# Side-chain swaps in a nanobody modelled against toxin RelG

The starting design is a 120-residue nanobody (VHH) that sits against a largely helical face of toxin RelG from Flavisolibacter ginsenosidimutans. All structures and binding outcomes here are predictions, with no experimental measurement behind them.

Target sequence: MYKVFVSEKVENEVKKIPIQYAKKIVEKINLLSENPRPYGNNKLSGFDNLYRIRVGIYRIIYTIEDEILTVEVVKVDHRNSAYK

Starting nanobody: EVQLAESGGGLVEPGGSLRLSCAASGRTFGSFTFGWGRQAPGKQRELVATIFPNGLTLYVDSVKGRFTISRDNAKNTVYLQMNSLKPEDTAVYYCNASRPTASGDDYDSWGQGTQVTVSS

Backbone model:
Amino acid sequence: MYKVFVSEKVENEVKKIPIQYAKKIVEKINLLSENPRPYGNNKLSGFDNLYRIRVGIYRIIYTIEDEILTVEVVKVDHRNSAYK
Amino acid sequence: EVQLAESGGGLVEPGGSLRLSCAASGRTFGSFTFGWGRQAPGKQRELVATIFPNGLTLYVDSVKGRFTISRDNAKNTVYLQMNSLKPEDTAVYYCNASRPTASGDDYDSWGQGTQVTVSS
Repeated sequence: MYKVFVSEKVENEVKKIPIQYAKKIVEKINLLSENPRPYGNNKLSGFDNLYRIRVGIYRIIYTIEDEILTVEVVKVDHRNSAYK
Repeated sequence: EVQLAESGGGLVEPGGSLRLSCAASGRTFGSFTFGWGRQAPGKQRELVATIFPNGLTLYVDSVKGRFTISRDNAKNTVYLQMNSLKPEDTAVYYCNASRPTASGDDYDSWGQGTQVTVSS
């Protein structure tokens, strides 16, 4: 079982997301404690231990440290053009 | 499978309060995410509050500061405390239970609903 860390910055970003997507994002983050490499995960090339999973138009970027059974959620990101 | 039974709806004046209850039956109450959705006449059902197994809560902006979701694992019950009620809160309120699966086939279950009417 992995320990999952989510920074206050990431928590605040998730709370700005519409609740129907934010709920799914939080559920997927919580599953990482049982399986840090769920179906549909992508390891990002060029980075050590950096992974991505998708929830609709949102992406969860996280690290895995297997030796200490730790996951850190680095970023939740989306393609919403309103940011531009 | 989880079965959900809502209660506590009724008619209330603007500014009033109601507390909705959702009795959940089944063996895995502690592992579910619970929520409350509402459906006004002619509108799609919208999720308004969510509570996760670890106690984290999420709310839609229109109810923040007025509604509070809570869970009592000893009683297998989820609550929605609704304060400062407005006519636009009028809807059938549904309890929701969900649990993601590793395969991506998320479990979702909804109750039968309880009517909340806010009218002068």

Numbering is sequential along each chain and follows no antibody scheme. The nanobody's CDR2 and neighbouring framework cover target Ile19, Ala22, Lys23 and Val26. Its Thr33, in CDR1, hydrogen-bonds to target Glu27, while CDR3 makes polar contacts with target Lys23, Glu27 and Lys28 and rests on Leu31.

Each candidate carries swaps in the nanobody and is compared with the template, the best design up to that point.

## Leucine in place of Thr50 and Phe52, alanine in place of Thr101

In CDR2, Thr50 packs against target Lys23, and Phe52 against Lys23, Val26 and Glu27. Thr101, in CDR3, grazes target Lys28 and Leu31.

Predicted binding is reduced, so the starting design remains the template. Leu50 adds contact with target Ile19, but Leu52 keeps only Val26, and nanobody Thr33 and Asn96 lose their hydrogen bonds. The lost ring and polar contacts may outweigh the new packing, though no swap is isolated.

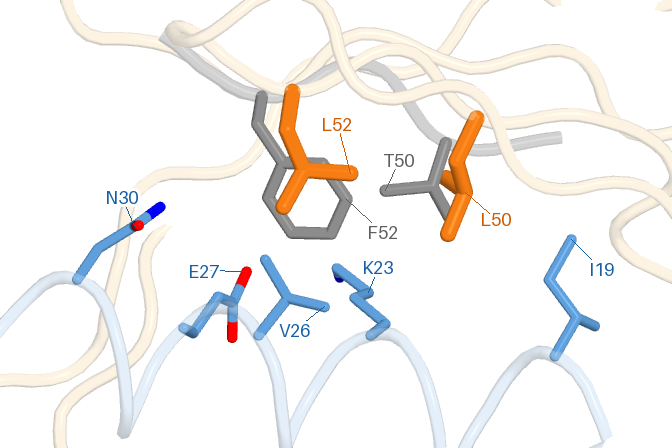
Leucine in place of Thr50 and Phe52 near target Ile19, Lys23, Val26 and Glu27, with old side chains gray, new ones orange and target residues blue. In every panel, a dashed line is a polar contact in that particular model; some don't hold up in repeat predictions, and the text doesn't count them.

## Glutamate in place of Thr50, leucine in place of Ala102, asparagine in place of Asp106

Thr50 rests on target Lys23. In CDR3, Ala102 skims target Tyr39, and Asp106 forms a salt bridge with target Lys28 while lying near the like-charged Glu27.

Computed binding goes up, and this candidate becomes the template. Glu50 packs against target Ile19 and Lys23 and forms a salt bridge with the lysine. Leu102 lies across target Leu31, Glu34 and Asn35, while Asn106 has no stable partner. Elsewhere, nanobody Leu56 reaches target Glu11, Leu58 reaches Lys15, and Lys64 hydrogen-bonds to the Lys15 backbone; nanobody Thr33 loses its bond to Glu27. Charge pairing, broader packing and relief of repulsion could all contribute.

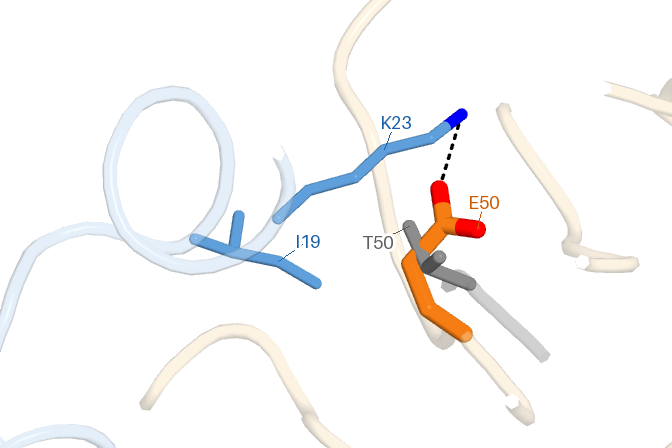
Glutamate in place of Thr50, with target Ile19 and Lys23.

## Glutamine in place of Asn96

Asn96, in CDR3, hydrogen-bonds to target Lys23.

Predicted binding is essentially unchanged, and the swap is not kept. Gln96 makes the same bond, suggesting that either amide can serve the lysine. Nanobody Asn106 gains a hydrogen bond to target Glu27, while Leu56 loses contact with target Glu11.

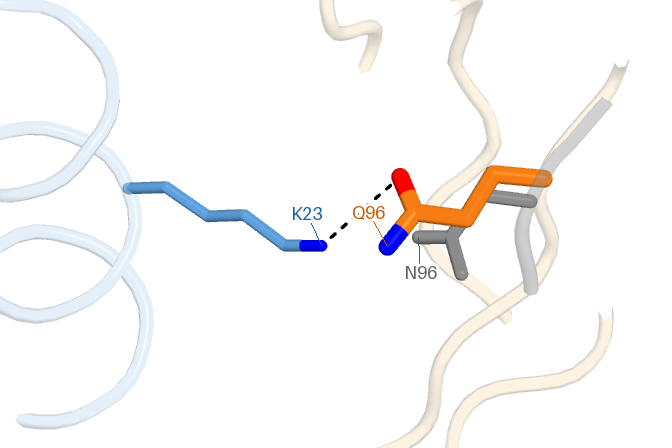
Glutamine in place of Asn96, with target Lys23.

## Glycine in place of Glu50

Glu50 lies against target Ile19 and pairs its charge with Lys23.

The result is a large predicted loss, with no reliable placement of the nanobody. Glycine offers neither packing nor charge, and its flexibility may also loosen the strand.

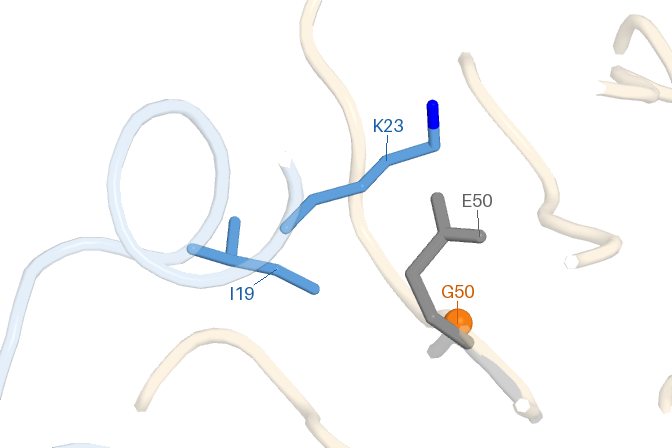
Glycine in place of Glu50, with target Ile19 and Lys23.

## Methionine in place of Leu58

Leu58, in CDR2, nestles among target Lys15, Ile19 and Ala22.

Computed binding falls sharply, and the complex has no well-defined arrangement. Methionine is also hydrophobic but is longer and unbranched, so this site probably depends on shape as well.

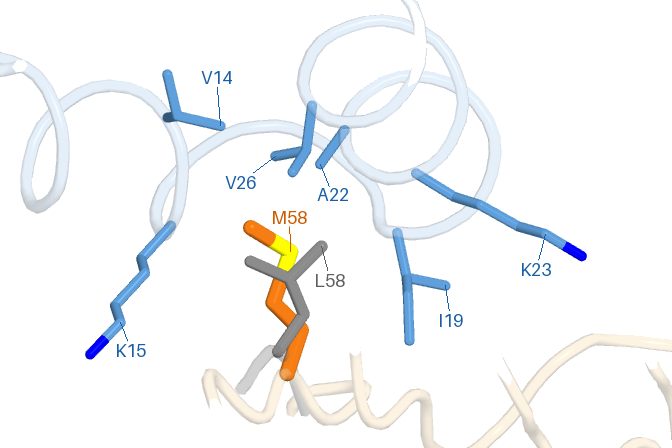
Methionine in place of Leu58, near target Lys15, Ile19 and Ala22.

## Isoleucine in place of Tyr59

Tyr59, in CDR2, only brushes target Ile19.

Predicted binding is greatly reduced, and docking becomes uncertain. So faint a contact does not explain this. The aromatic ring may instead support the nanobody's own structure around Leu58.

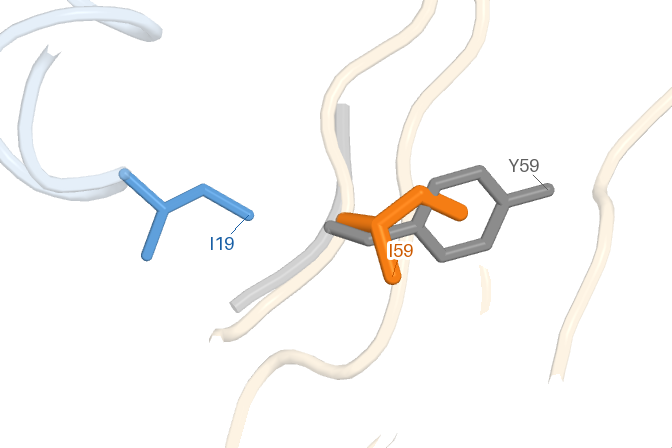
Isoleucine in place of Tyr59, with target Ile19.

## Valine in place of Leu58

The template's Leu58 fills the space between target Lys15, Ile19 and Ala22.

A large predicted loss follows, without a dependable binding mode. Valine is shorter and branches closer to the backbone, so it may fail to reach the surface that leucine covers.

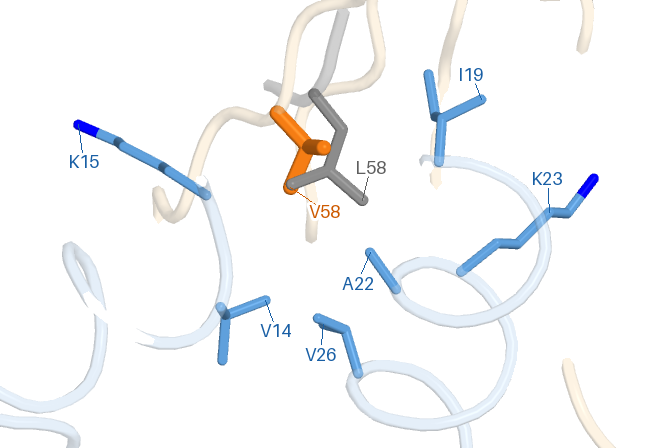
Valine in place of Leu58, near target Lys15, Ile19 and Ala22.

## Tyrosine in place of Phe52 and Ser98, tryptophan in place of Leu58

Phe52 covers target Lys23 and Val26, and Leu58 meets Lys15, Ile19 and Ala22. Ser98, in CDR3, lightly touches target Lys23 and Glu27.

Computed binding drops steeply, and no trustworthy complex emerges. Every swap adds bulk, which could crowd the target helix, but their effects cannot be separated here.

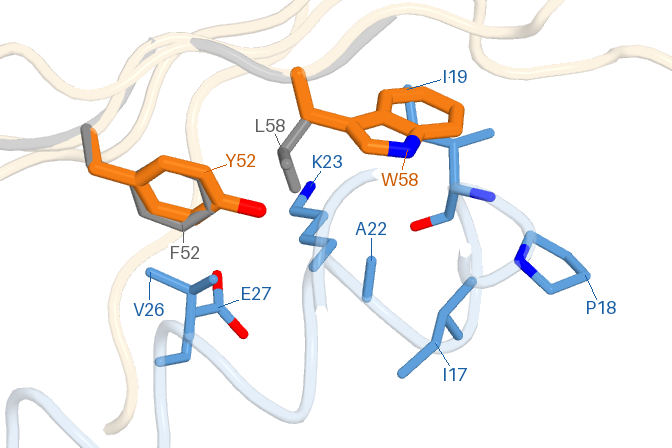
Tyrosine in place of Phe52 and tryptophan in place of Leu58, overlaid on the template's pose near target Ile19, Ala22, Lys23 and Val26.

## Proline in place of Leu56, isoleucine in place of Leu58, tryptophan in place of Leu102

Leu56, in CDR2, contacts target Glu11 and Val26. Leu58 sits by target Lys15, Ile19 and Ala22, and Leu102 by Leu31, Glu34 and Asn35.

Predicted binding is much reduced, leaving the nanobody's position unresolved. Proline constrains the backbone, isoleucine moves a branch point and tryptophan needs more room; any of these could spoil the fit.

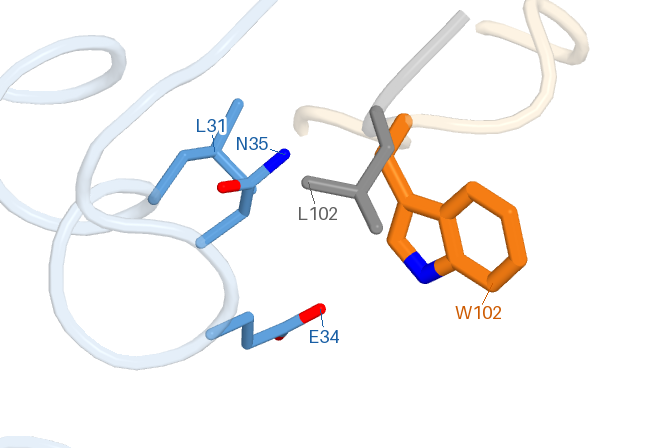
Tryptophan in place of Leu102, overlaid on the template's pose near target Leu31, Glu34 and Asn35.

## Valine in place of Leu56, asparagine in place of Leu58, aspartate in place of Asn96

Leu56 rests on target Glu11 and Val26, Leu58 on Lys15, Ile19 and Ala22, and Asn96 bonds to Lys23.

This candidate suffers a large predicted loss and has no credible docked structure. Aspartate could in principle pair with the lysine, but shrinking one leucine and making the other polar plausibly costs more in packing.

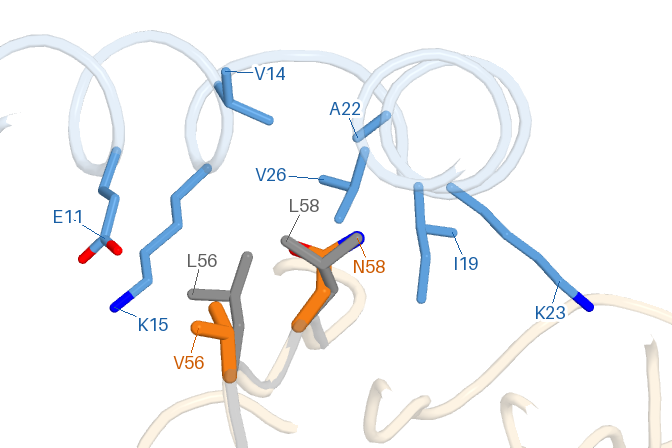
Valine in place of Leu56 and asparagine in place of Leu58, overlaid on the template's pose near target Glu11, Lys15, Ile19, Ala22 and Val26.

## Serine in place of Thr101

Thr101 makes only glancing contact with target Leu31.

Predicted binding is improved, and Ser101 enters the template. It touches target Leu31 just as lightly, so the contacts do not account for the gain. Removing a methyl group may let CDR3 settle more easily.

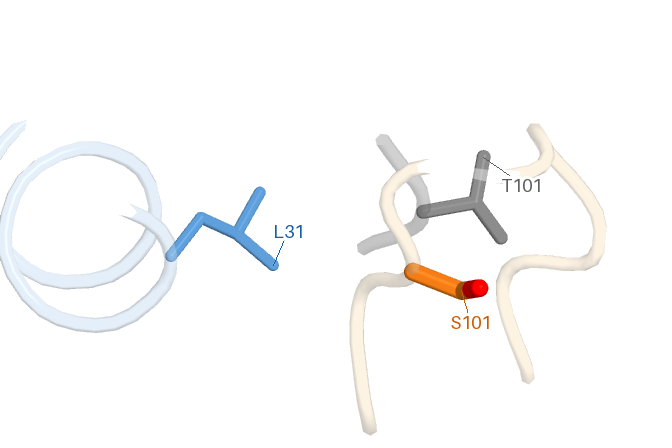
Serine in place of Thr101, with target Leu31.

## Serine in place of Asn54, lysine in place of Leu56, glutamine in place of Leu102

Asn54, in CDR2, grazes target Glu11. Leu56 packs against target Glu11 and Val26, and Leu102 against Leu31, Glu34 and Asn35.

Computed binding goes down markedly, and the nanobody cannot be placed with confidence. Both leucines give way to polar side chains, which may cover target Val26 and Leu31 poorly, although no individual swap can be blamed.

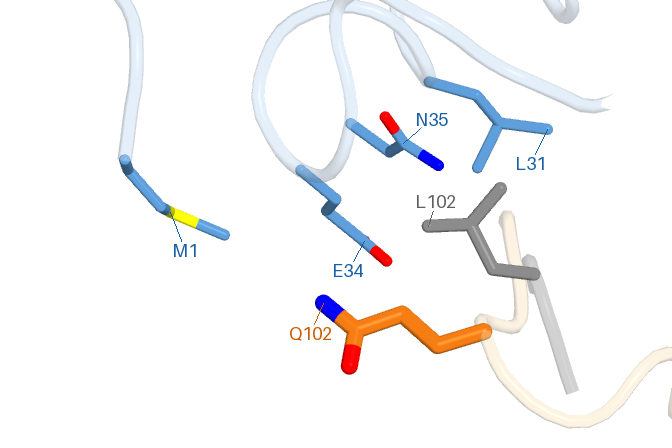
Glutamine in place of Leu102, overlaid on the template's pose near target Leu31, Glu34 and Asn35.

## Phenylalanine in place of Leu58, threonine in place of Ser98, tryptophan in place of Ser101

Leu58 contacts target Lys15, Ile19 and Ala22. In this template Ser98 hydrogen-bonds to target Lys23, and Ser101 skims Leu31.

The predicted loss is large, and the binding geometry is indeterminate. All the replacements are bigger, so crowding is plausible. The earlier single swaps at position 58 make phenylalanine a suspect without establishing its role.

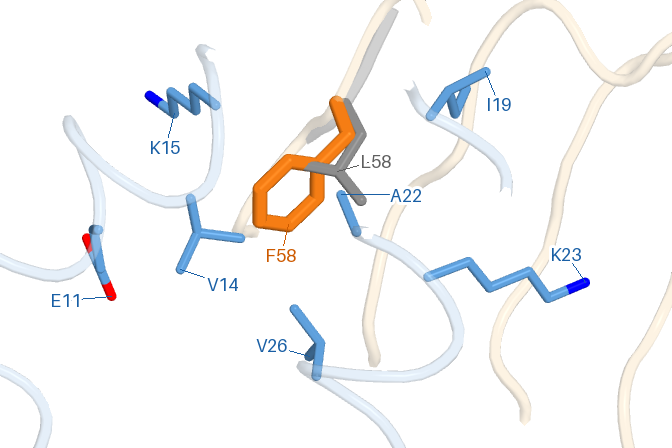
Phenylalanine in place of Leu58, overlaid on the template's pose near target Lys15, Ile19 and Ala22.

## Asparagine in place of Thr28, lysine in place of Asn54, phenylalanine in place of Tyr59

Thr28, in CDR1, has no lasting contact with the target. Asn54 and Tyr59 lie at the margin, brushing target Glu11 and Ile19 respectively.

Computed binding rises, and all three swaps pass into the template. Asn28 and Lys54 have no stable target contacts, and Phe59 still only brushes Ile19, so the contacts leave the gain unexplained. Phenylalanine retains the ring that isoleucine removed, consistent with a structural role for it.

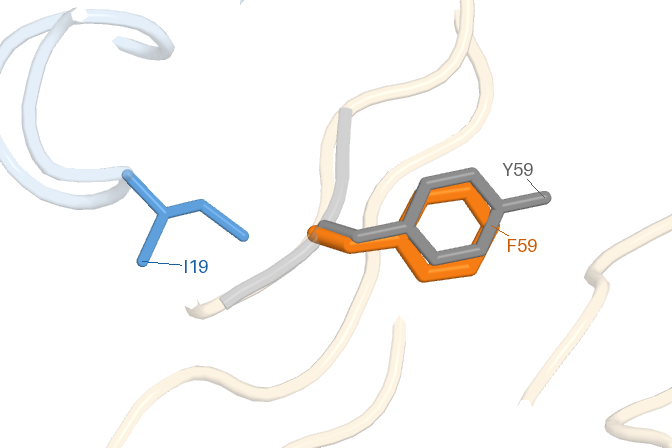
Phenylalanine in place of Tyr59, with target Ile19.

## Tryptophan in place of Leu58

Leu58 still sits among target Lys15, Ile19 and Ala22.

Predicted binding is severely reduced, with no settled pose. Here tryptophan is the only swap, and its large ring probably does not fit. With methionine and valine also unfavorable, the site appears to select leucine's particular shape.

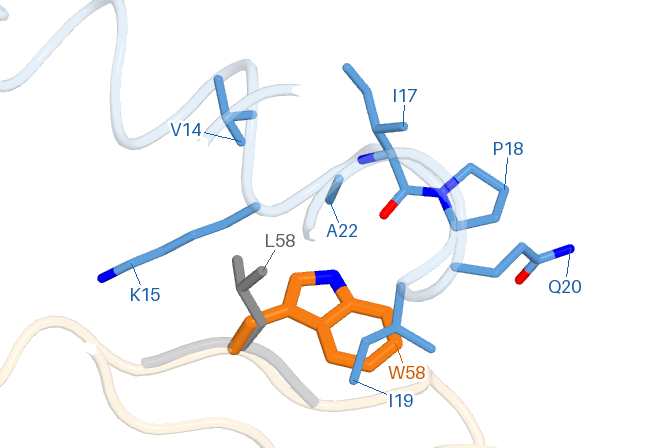
Tryptophan in place of Leu58, overlaid on the template's pose near target Lys15, Ile19 and Ala22.

## Threonine in place of Glu50, tyrosine in place of Phe59, valine in place of Leu102

Glu50 contacts target Ile19 and forms the salt bridge with Lys23. Phe59 grazes target Ile19, and Leu102 covers Leu31, Glu34 and Asn35.

There is a large predicted loss, and the nanobody docks differently. Thr50 and Val102 make no steady contact, while Tyr59 forms a backbone hydrogen bond with target Asn30. Weakening two separate anchors may release the pose. The starting design holds its position with Thr50 and Tyr59, however, so their effect evidently depends on the rest of the sequence.

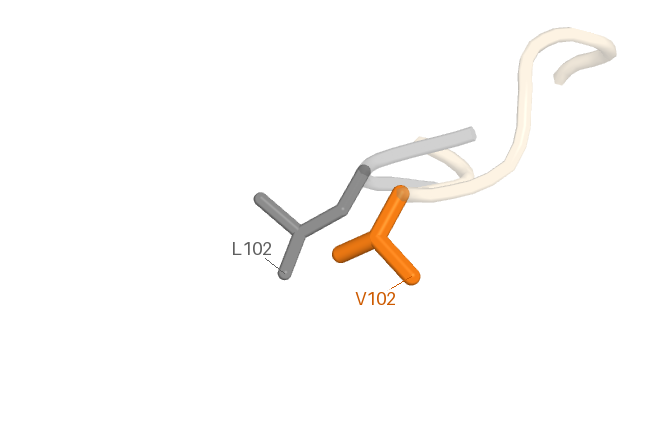
Valine in place of Leu102, with the template overlaid on the candidate's pose and no target residue near enough to draw.

## Tryptophan in place of Glu50

Glu50 lies between target Ile19 and Lys23, balancing the lysine's charge.

Computed binding declines steeply, and no convincing complex forms. Tryptophan removes the salt bridge and probably crowds a site that accommodated threonine and leucine in earlier designs. Together with the glycine result, this suggests that both size and charge matter.

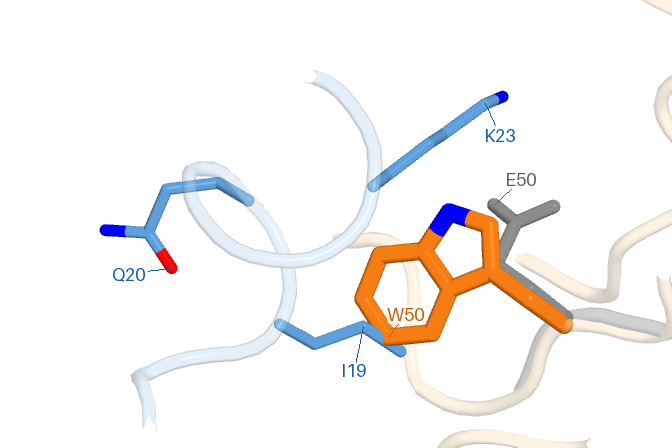
Tryptophan in place of Glu50, overlaid on the template's pose near target Ile19, Gln20 and Lys23.

## Isoleucine in place of Phe52, threonine in place of Pro100, phenylalanine in place of Leu102

Phe52 packs against target Lys23 and Val26. In CDR3, Pro100 rests on target Glu27 and Leu31, and Leu102 on Leu31, Glu34 and Asn35.

Predicted binding is greatly reduced, and the template stands. Ile52 keeps only target Val26, and Thr100 hardly reaches Glu27 or Leu31. Phe102 contacts target Glu34 and Asn35, with a backbone hydrogen bond to Glu34, but leaves Leu31. Nanobody Leu56 also trades target Val26 for Lys15. Thinner packing over target Lys23, Val26 and Leu31 is a likely cause.

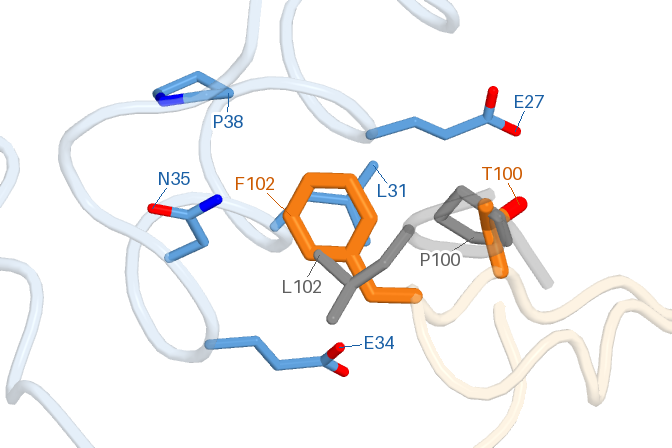
Phenylalanine in place of Leu102 and threonine in place of Pro100, near target Glu27, Leu31, Glu34 and Asn35.

## The resulting design and the preferences of RelG

The best design carries Asn28, Glu50, Lys54, Phe59, Ser101, Leu102 and Asn106. Its predicted binding is greatly improved over the start, and its modelled interface is moderately confident.

Final nanobody: EVQLAESGGGLVEPGGSLRLSCAASGRNFGSFTFGWGRQAPGKQRELVAEIFPKGLTLFVDSVKGRFTISRDNAKNTVYLQMNSLKPEDTAVYYCNASRPSLSGDNYDSWGQGTQVTVSS

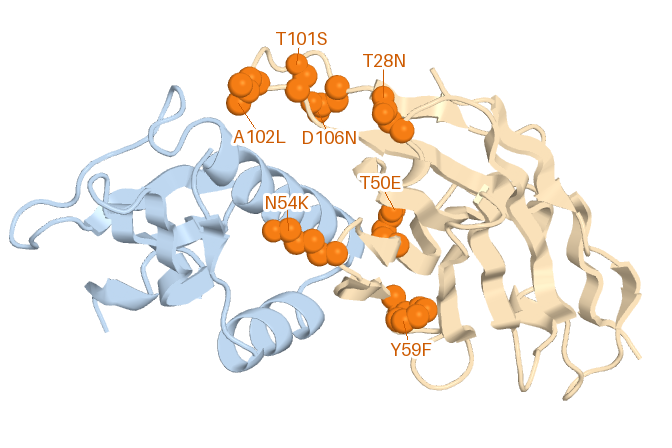
The final complex, with the target pale blue, the nanobody pale orange and side chains that differ from the start as orange spheres.

The predictions favor a binder that surrounds target Lys23 with an acidic side chain, Glu50, and hydrogen-bonding partners, Ser98 and an amide at position 96. Around this centre they favor closely fitted hydrophobic packing. Leu58 meets target Lys15, Ile19 and Ala22, with framework Leu47 and Val60 also covering Ile19 and Lys64 bonding to the Lys15 backbone. Phe52 and Leu56 cover target Val26, and Pro100 and Leu102 cover Leu31. At the nanobody's margins, the predictions favor an aromatic ring at position 59 and serine over threonine at 101.

They disfavor glycine or tryptophan at position 50, isoleucine at 59 and every tested replacement of Leu58, even similarly hydrophobic ones. Replacing Phe52, Leu56, Pro100 or Leu102 also accompanies predicted losses, though only in combined swaps, so the case for keeping each is less direct.